# Designing a nanobody against malonate decarboxylase subunit delta

The target is malonate decarboxylase subunit delta from Acidocella.

Target sequence: MEQFQIRIEPARPAPGGRRLASLGVNASGNLELLVERSLPPGEAVFDIATAATGFRDLWEAVISDLCARLPVGGLHFSINDGGARPDVVGLRLMQGAALMEQPA

Starting nanobody, numbered sequentially rather than by an antibody scheme: DVQLVESGGGLVQAGGSLGLSCAASGTSISGNFMGWYRQAPGKQREMVATSQSEDRTYYADSAKGRFTISRDNAKNTVYLQMNSLKPEDTAVYYCNYLKELRGGGAEDYWGQGTQVTVSS

Modelled complex:
Amino acid sequence: MEQFQIRIEPARPAPGGRRLASLGVNASGNLELLVERSLPPGEAVFDIATAATGFRDLWEAVISDLCARLPVGGLHFSINDGGARPDVVGLRLMQGAALMEQPA
Amino acid sequence: DVQLVESGGGLVQAGGSLGLSCAASGTSISGNFMGWYRQAPGKQREMVATSQSEDRTYYADSAKGRFTISRDNAKNTVYLQMNSLKPEDTAVYYCNYLKELRGGGAEDYWGQGTQVTVSS
């Protein structure tokens, strides 16, 4: 079990008005995600609790790639990871960001 | 009741092509993520391709350039066209639908899976 935070600044402001979204499960090969619109619009924060240790650099790579492709500024991602593969991690974070694009 | 029905799986020679479809009932897929995962024996299930809309599609690296996801919201169906198939693509392919719930949550639904076998 490992916990750490990744902050992205600058980040392009996330569109939409939804304040809270959740998806997924904290199970083997998967992750549970909560996304909140709670930060200044130029930054994003990812709080990660993961069953796999020693993979911070991989998380940074996946998150950096996401933020280059999608506007996530203002969003706080809280992640409970059961050991998901990088492609599942990327997909779930993208899905969370997409849910937040909805109107309030 | 959300139900997902996959079809199109089968046996195909390496280099060949195969088209999969997944029809949803009990929901409208418009605006929601729907796509394909696969699982080979002894391996974790991995994402292959997913679509939120005709303009928002996402592919695993192993699928880029060979596989194409598409959707028909009027038919409530998502498709996966697989070209240049390799023995490594042999797996059970699962349709996945991420249904947005009222209040901001989302729920995954899965099909029963369809077997794709690629012979050399």

All structures and effects on binding described here are computed estimates, and none has been measured.

1. The first candidate carries Tyr58→Met, Leu98→Ala and Asp108→Pro, and is a far poorer predicted binder than the starting design, which remains the reference. In that design, Tyr58 of CDR2 rests against target Met94, while in CDR3 Leu98 lies against target Gln95 and Asp108 forms a salt bridge with target Arg92. The candidate cannot be placed reliably on the target. It gives up an aromatic ring, nonpolar bulk and a negative charge together, so the cause cannot be singled out.

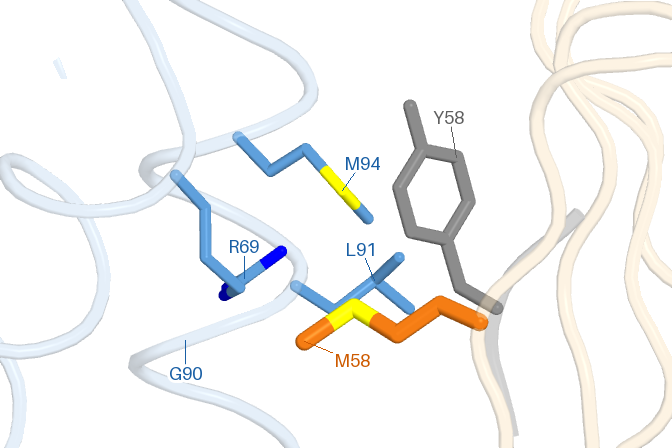
Tyr58→Met beside target Arg69, Gly90, Leu91 and Met94, with the old side chain gray, the new one orange and target residues blue, as in all close-ups. Throughout, dashed lines are the polar contacts of just the one model drawn; only those that persist from model to model count as bonds in the text.

2. Phe33→Pro, Thr57→Asn and Asp108→Glu together raise predicted affinity, and this candidate becomes the reference. In CDR1, Phe33 touches target Gln95 and Ala98, whereas proline keeps only Ala98. Position 57 in CDR2 has no lasting target contact either way. Glu108 keeps the salt bridge to target Arg92 and adds a hydrogen bond to Gln95, plausibly through its longer reach. The nanobody also shifts: its framework Gln44 now hydrogen-bonds to the backbone of target Asp87 and its Met47 meets target Arg69, while its Tyr58 leaves target Met94 and its Thr50 leaves target Leu91. The gain belongs to the substitutions as a group.

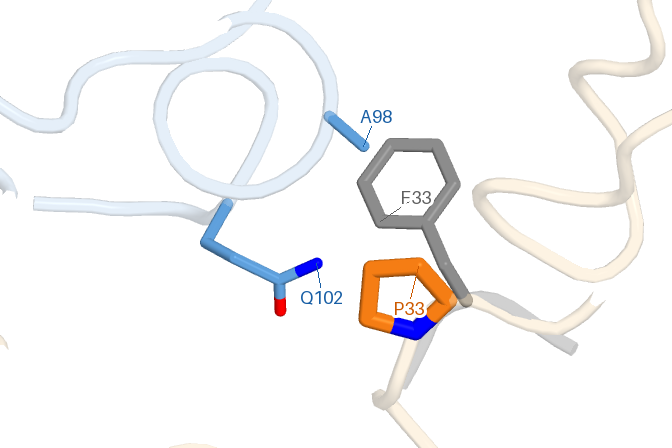
Phe33→Pro beside target Ala98 and Gln102.

3. Leu98→Asp is expected to hurt greatly. In the reference, this CDR3 leucine sits against the helical target residues Gln95 and Leu99; with aspartate, no dependable complex emerges. A likely reason is that a short, charged side chain covers this surface poorly and is costly to strip of water.

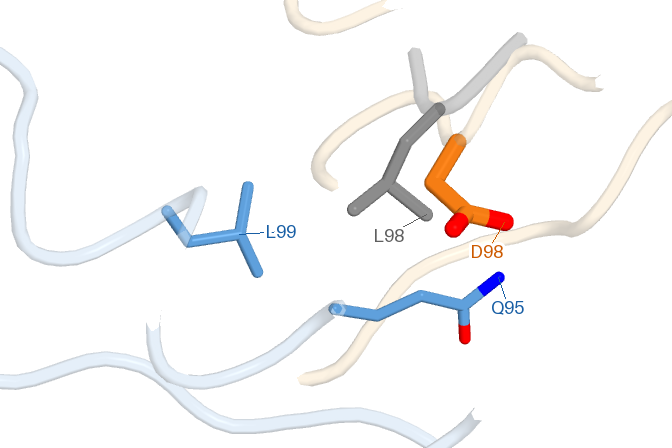
Leu98→Asp beside target Gln95 and Leu99.

4. With Gly31→Lys, Arg56→Pro and Tyr58→Gly, the candidate is expected to be a much weaker binder. The backbone of Gly31 in CDR1 hydrogen-bonds to target Gln102 in the reference. In CDR2, Arg56 touches target Pro15 and holds Glu101 by a salt bridge and a hydrogen bond to its backbone. Tyr58 lies against target Leu70, Pro71 and Glu101, and also hydrogen-bonds to that glutamate. Proline and glycine cannot supply these side-chain interactions, which may be why the binding position becomes uncertain, though Lys31 could contribute.

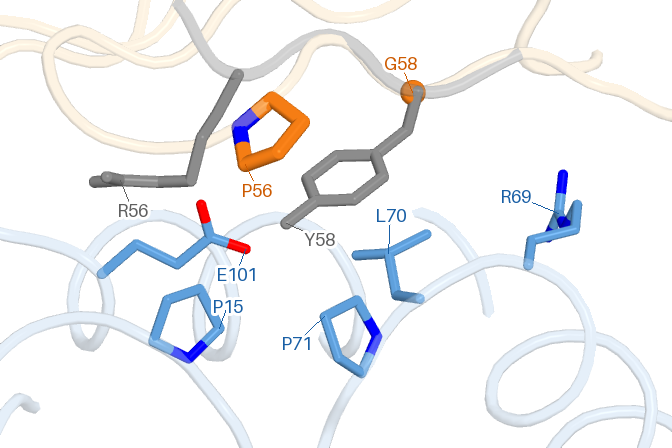
Tyr58→Gly and Arg56→Pro beside target Pro15, Arg69, Leu70, Pro71 and Glu101.

5. Predicted affinity is much lower with Leu98→Val. Valine still contacts target Gln95 and Leu99, as leucine does. Elsewhere, binder Gly104 loses its backbone hydrogen bonds to target Arg18 and Ser22, Gly105 picks up one to Ser22, and Thr50 leaves target Met94. These contacts do not clearly explain so large a drop. The shorter, beta-branched side chain may seat CDR3 differently, so nonpolar character alone seems insufficient here.

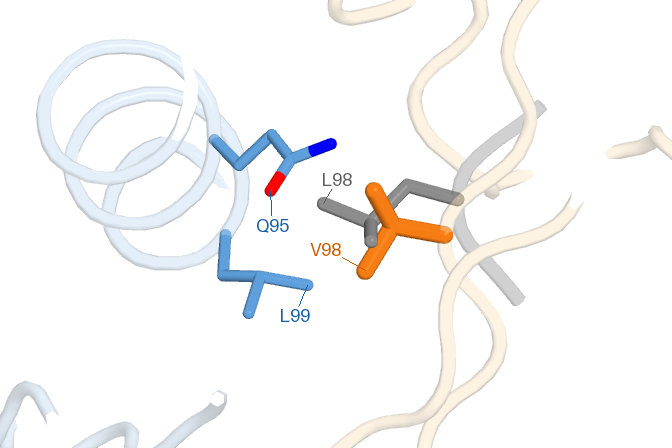
Leu98→Val beside target Gln95 and Leu99.

6. Combining Arg56→Asn, Glu100→Ile and Glu108→Phe gives a far poorer predicted binder. Each original side chain forms a salt bridge in the reference: Arg56 with target Glu101, Glu100 of CDR3 with target Arg18, and Glu108 with target Arg92. All the replacements are neutral, and the complex is no longer modelled with confidence. Lost charge pairing is a reasonable explanation, but the share of each position is unknown.

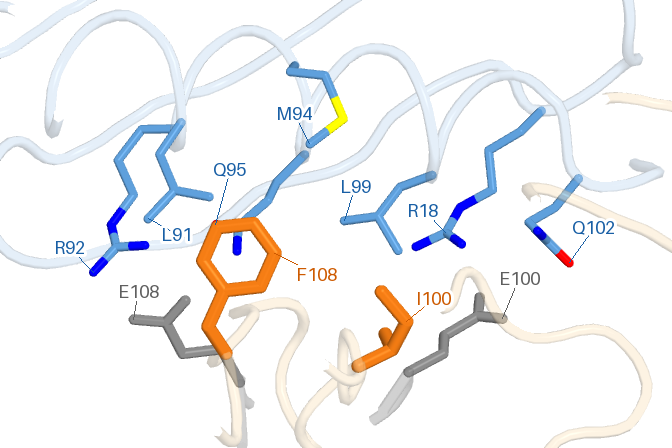
Glu108→Phe and Glu100→Ile beside target Arg18, Leu91, Arg92, Met94, Gln95, Leu99 and Gln102.

7. Glu108→Met on its own is expected to weaken binding sharply. Methionine is long and flexible like glutamate, but it cannot form the salt bridge to target Arg92 and is a poor hydrogen-bond partner for Gln95. The candidate finds no convincing placement, which suggests that the carboxylate matters beyond the space it fills.

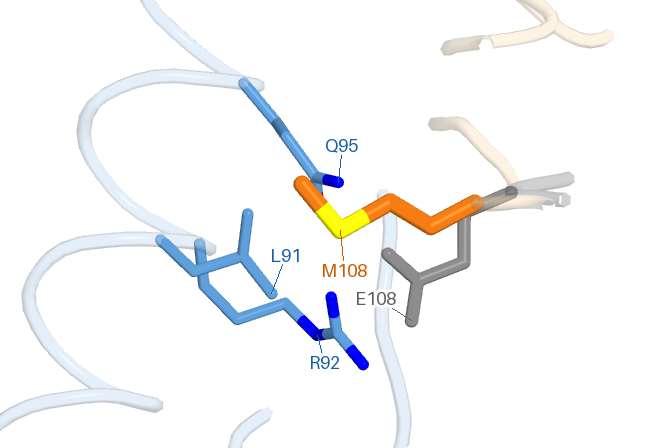
Glu108→Met beside target Leu91, Arg92 and Gln95.

8. The candidate with Gln52→Ile, Arg56→Leu and Glu100→Phe has much lower predicted affinity. Gln52 of CDR2 lies against target Ala98 and Glu101 in the reference, while Arg56 and Glu100 pair with target Glu101 and Arg18. With hydrophobic replacements, the binding mode is unresolved. They probably suit these charged partners badly, although their separate effects cannot be read from this result.

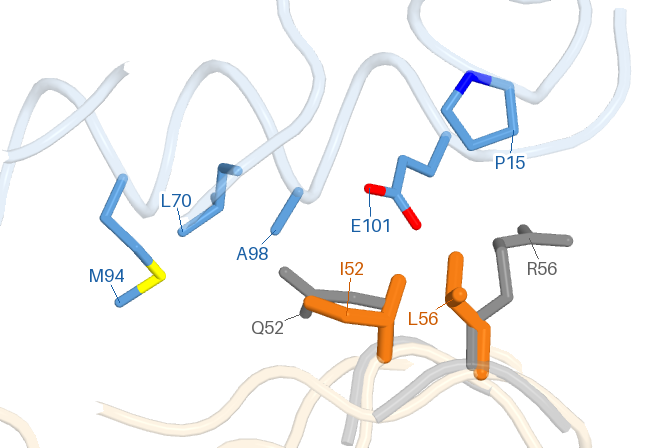
Gln52→Ile and Arg56→Leu beside target Pro15, Leu70, Met94, Ala98 and Glu101.

9. Tyr59→Trp leaves predicted affinity about the same, and the reference is kept. Both tyrosine and tryptophan at this CDR2 position only graze target Arg69. The larger ring apparently has little to gain or disturb at the edge of the interface.

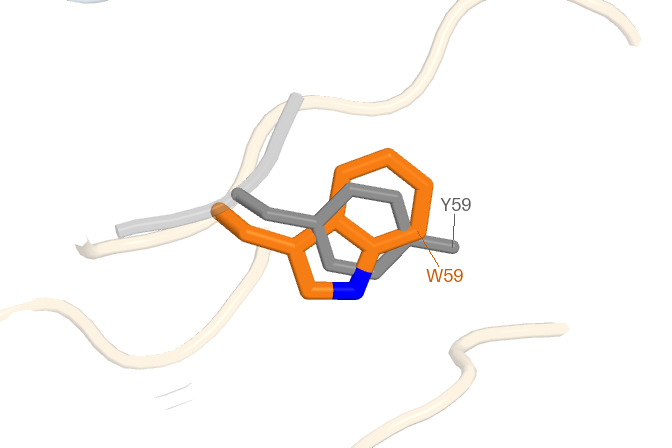
Tyr59→Trp, with no target residue near enough to be drawn.

10. Glu100→Phe, now made alone, is expected to hurt severely. The glutamate lies along target Arg18 and pairs with its charge, whereas the phenylalanine candidate has no trustworthy bound position. Loss of the salt bridge, the bulk of the ring, or both could be responsible. This substitution would suffice to account for a drop like that of candidate 8.

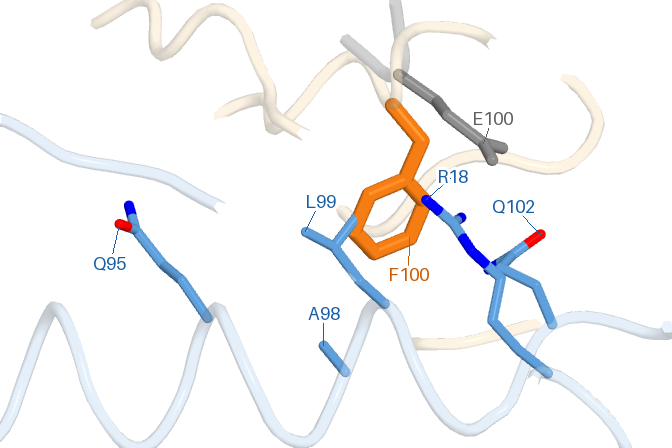
Glu100→Phe beside target Arg18, Gln95, Ala98, Leu99 and Gln102.

11. Gln52→Trp makes a much poorer predicted binder. Glutamine fits against Ala98 and Glu101 of the target helix, but with tryptophan the prediction does not settle on a complex. The large, rigid indole may need more room than this site offers.

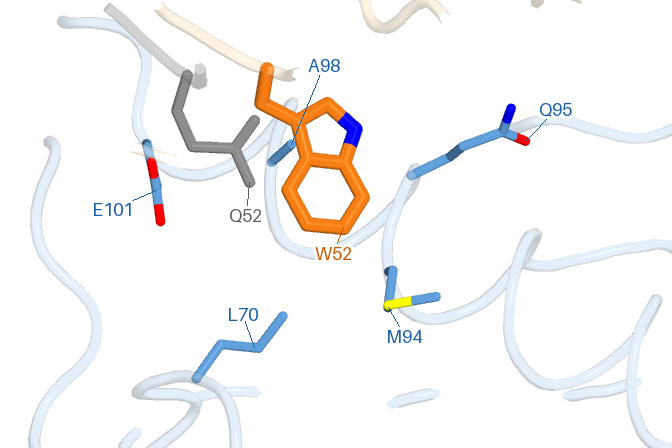
Gln52→Trp beside target Leu70, Met94, Gln95, Ala98 and Glu101.

12. With Tyr58→Phe, predicted affinity falls steeply. Phenylalanine retains the ring that lies against target Leu70 and Pro71 in the reference, but lacks the hydroxyl that can donate a hydrogen bond to Glu101. This small difference leaves the nanobody without a reliable placement, pointing to an important role for the polar link to that glutamate.

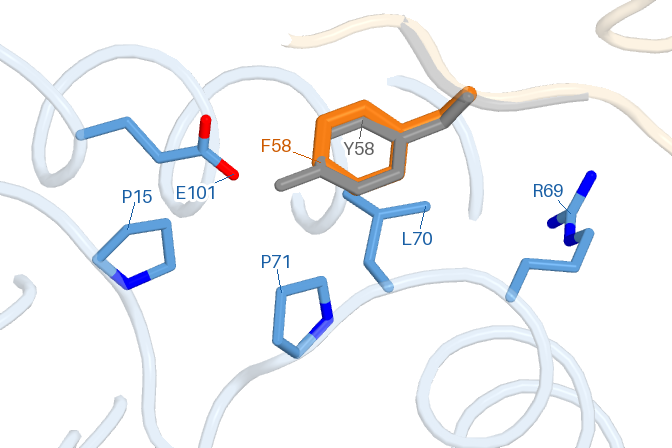
Tyr58→Phe beside target Pro15, Arg69, Leu70, Pro71 and Glu101.

13. Gly31→Arg, Tyr58→Phe and Glu108→Gln are together expected to give a far weaker binder. They alter the residue whose backbone bonds to target Gln102, remove the hydroxyl serving Glu101, and neutralize the partner of Arg92. The bound arrangement is again uncertain. Since Tyr58→Phe is so damaging alone, we learn little about the other substitutions.

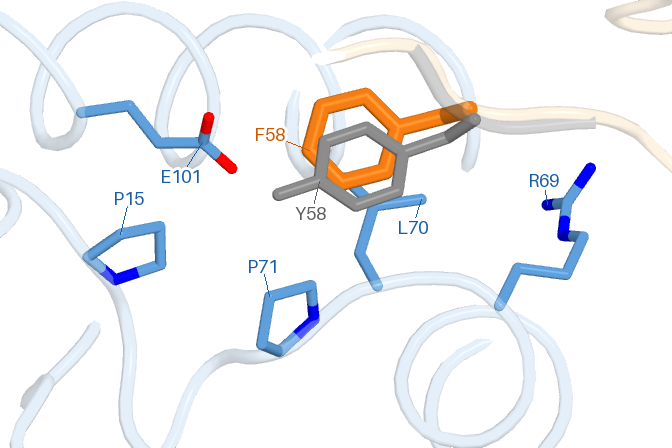
Tyr58→Phe beside target Pro15, Arg69, Leu70, Pro71 and Glu101.

14. Leu98→Phe yields a far poorer predicted binder. Where leucine nestles against target Gln95 and Leu99, the aromatic replacement gives no credible complex, perhaps because it crowds the helix. Taken with the aspartate and valine results, this suggests that the site selects for the size and shape of leucine.

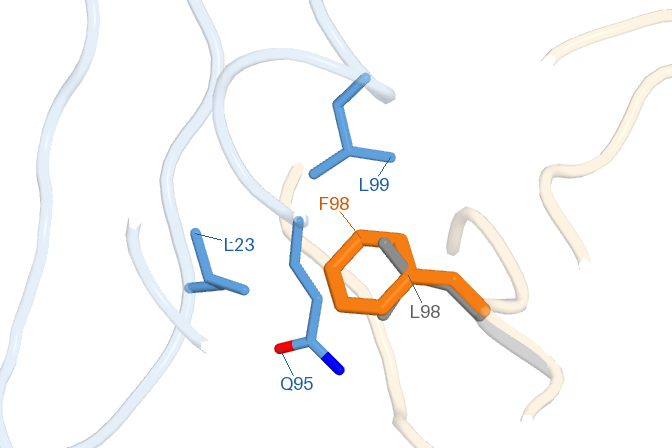
Leu98→Phe beside target Leu23, Gln95 and Leu99.

15. Tyr58→Arg is expected to hurt, though less than phenylalanine at the same position. Arginine keeps contact with target Leu70 and Pro71 and replaces the hydrogen bond to Glu101 with a salt bridge. Elsewhere there are gains, such as a backbone hydrogen bond from binder Ala106 to target Ser22, but binder Gln44, Met47 and Thr50 lose interactions with target Asp87, Arg69 and Met94, respectively. A polar link to Glu101 seems to preserve the complex, while tyrosine may position the rest of the nanobody better.

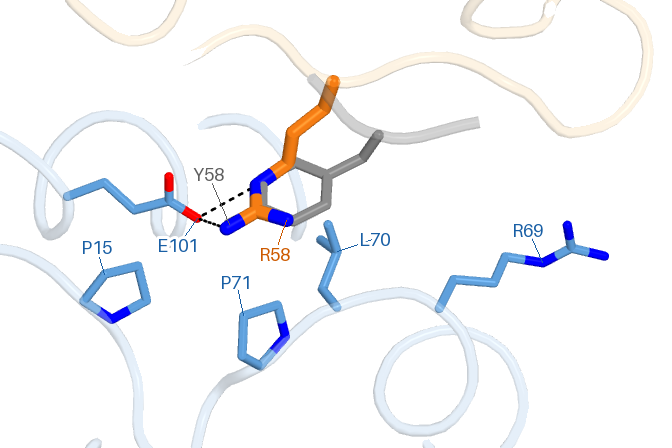
Tyr58→Arg beside target Pro15, Arg69, Leu70, Pro71 and Glu101.

16. Predicted affinity is far lower for the candidate bearing Pro33→Phe, Leu101→Gly and Gly105→Thr. The restored phenylalanine reaches target Met94 and Gln95 as well as Ala98. In CDR3, Thr105 hydrogen-bonds to target Ser22, which glycine only brushes, and binder position 101 has no persistent contact before or after. However, the nanobody moves: its Glu46 regains a starting-design salt bridge to target Arg85, while its Gln44 and Met47 leave target Asp87 and Arg69. New local contacts may not repay a less favorable orientation, but no single substitution can be blamed.

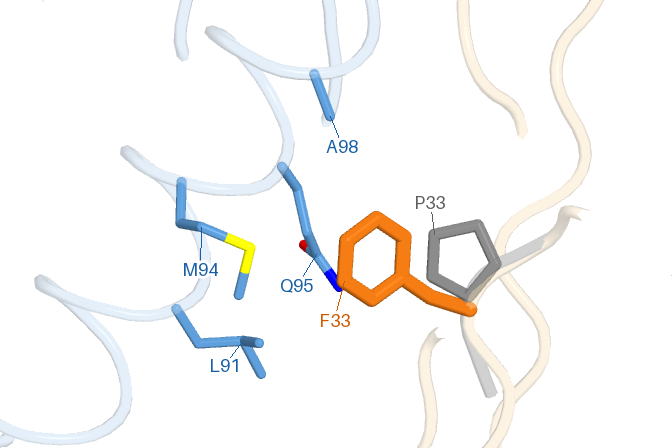
Pro33→Phe beside target Leu91, Met94, Gln95 and Ala98.

17. Tyr59→Thr, Glu100→Ile and Ala106→Gly make a poorer predicted binder. Thr59 loses the faint contact with target Arg69. Ile100 gives up the salt bridge to target Arg18 and rests against Leu99 and Gln102 instead. In CDR3, Ala106 leans on target Leu99, whereas glycine only skims that residue, Ser22 and Leu23. Binder Arg56 and Tyr58 also lose some of their hold on target Glu101. Any of these losses could matter, but a complex is still modelled without the Arg18 salt bridge, hinting that bulk contributes to the harsher result with Phe100.

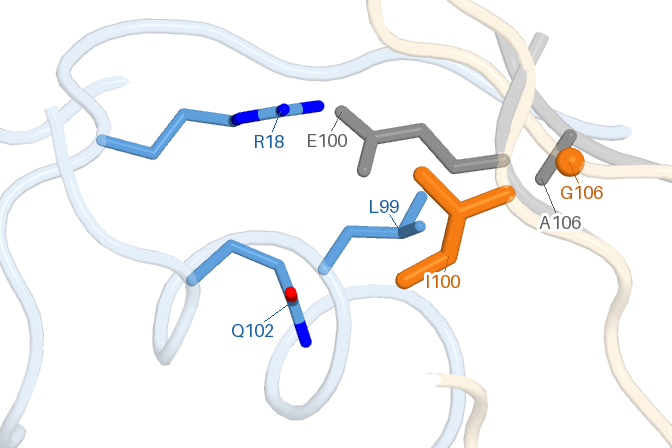
Glu100→Ile and Ala106→Gly beside target Arg18, Leu99 and Gln102.

18. Gln52→Asn gives a far better predicted binder, which becomes the reference. Asparagine keeps the contacts with target Ala98 and Glu101, and adds a hydrogen bond to Glu101 and another, involving backbone, to Gln102. Binder Thr50 loses its contact with target Met94, and Gly104 its hydrogen bond to target Arg18. Shortening the side chain by one methylene probably places the amide where it can bond, consistent with the poor result for bulky tryptophan.

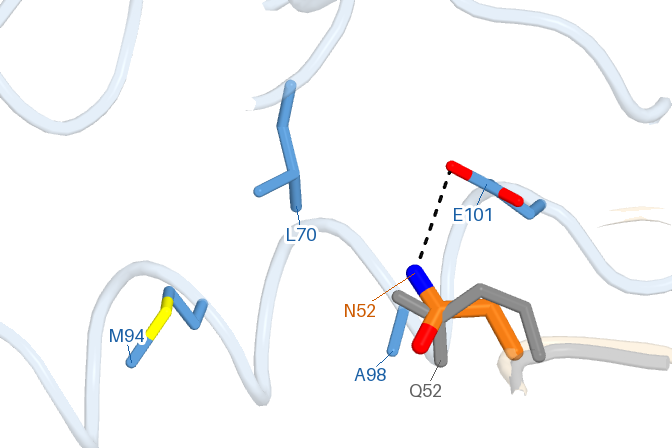
Gln52→Asn beside target Leu70, Met94, Ala98 and Glu101.

19. Added to this reference, Gly31→Asn, Tyr58→Lys and Leu98→Tyr are expected to hurt greatly. Gly31 now makes only glancing contact with target Gln102, but Tyr58 still engages target Leu70, Pro71 and Glu101, and Leu98 still covers target Gln95 and Leu99. The candidate cannot be positioned with confidence. Earlier single substitutions make binder positions 58 and 98 the likelier causes, though neither is isolated here.

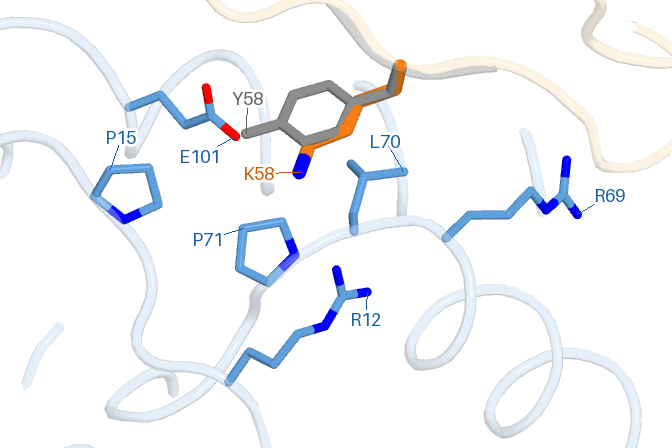
Tyr58→Lys beside target Arg12, Pro15, Arg69, Leu70, Pro71 and Glu101.

The best design overall is candidate 18, which carries Phe33→Pro, Gln52→Asn, Thr57→Asn and Asp108→Glu. It is a far better predicted binder than the starting nanobody, and its interface is modelled with confidence.

Final sequence: DVQLVESGGGLVQAGGSLGLSCAASGTSISGNPMGWYRQAPGKQREMVATSNSEDRNYYADSAKGRFTISRDNAKNTVYLQMNSLKPEDTAVYYCNYLKELRGGGAEEYWGQGTQVTVSS

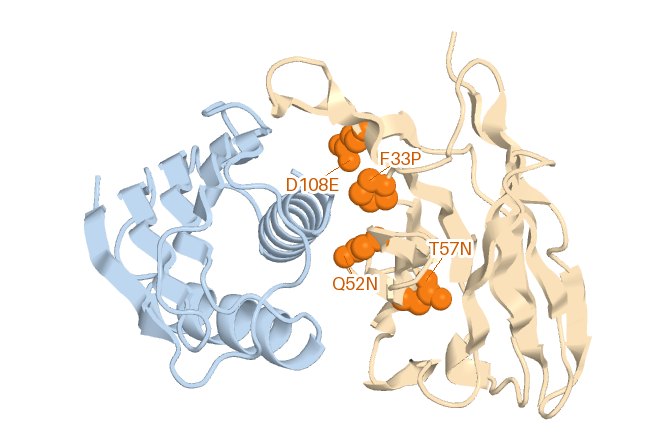
The whole final complex, with the target pale blue, the nanobody pale orange and the side chains that differ from the start shown as orange spheres.

The predictions favor a binder that covers the helical face formed by target Leu91, Met94, Gln95, Ala98 and Leu99, and supplies polar partners to the charges around it. Target Glu101 is a focal point for CDR2. It is best served by a compact amide at binder position 52 and by tyrosine at 58, whose ring also lies against target Leu70 and Pro71. Binder Arg56 bonds to the backbone of the same glutamate, although it is never varied alone.

In CDR3, the predictions favor leucine at 98 against target Gln95 and Leu99, glutamate at 100 for target Arg18, and glutamate at 108 for target Arg92 and Gln95. Binder Pro33 against target Ala98 accompanies the preferred orientation, but its own contribution is not isolated. The framework completes the interface, with Tyr37, Met47 and Trp110 covering the target's Leu91 and Met94 patch and Gln44 bonding to the backbone of target Asp87.

The changes to avoid, on these predictions, are a bulky ring at binder position 52, loss of the hydroxyl at 58, a smaller, aromatic or charged residue at 98, and hydrophobic replacements for the glutamates at 100 and 108. Peripheral position 59 accepts a larger ring without predicted benefit.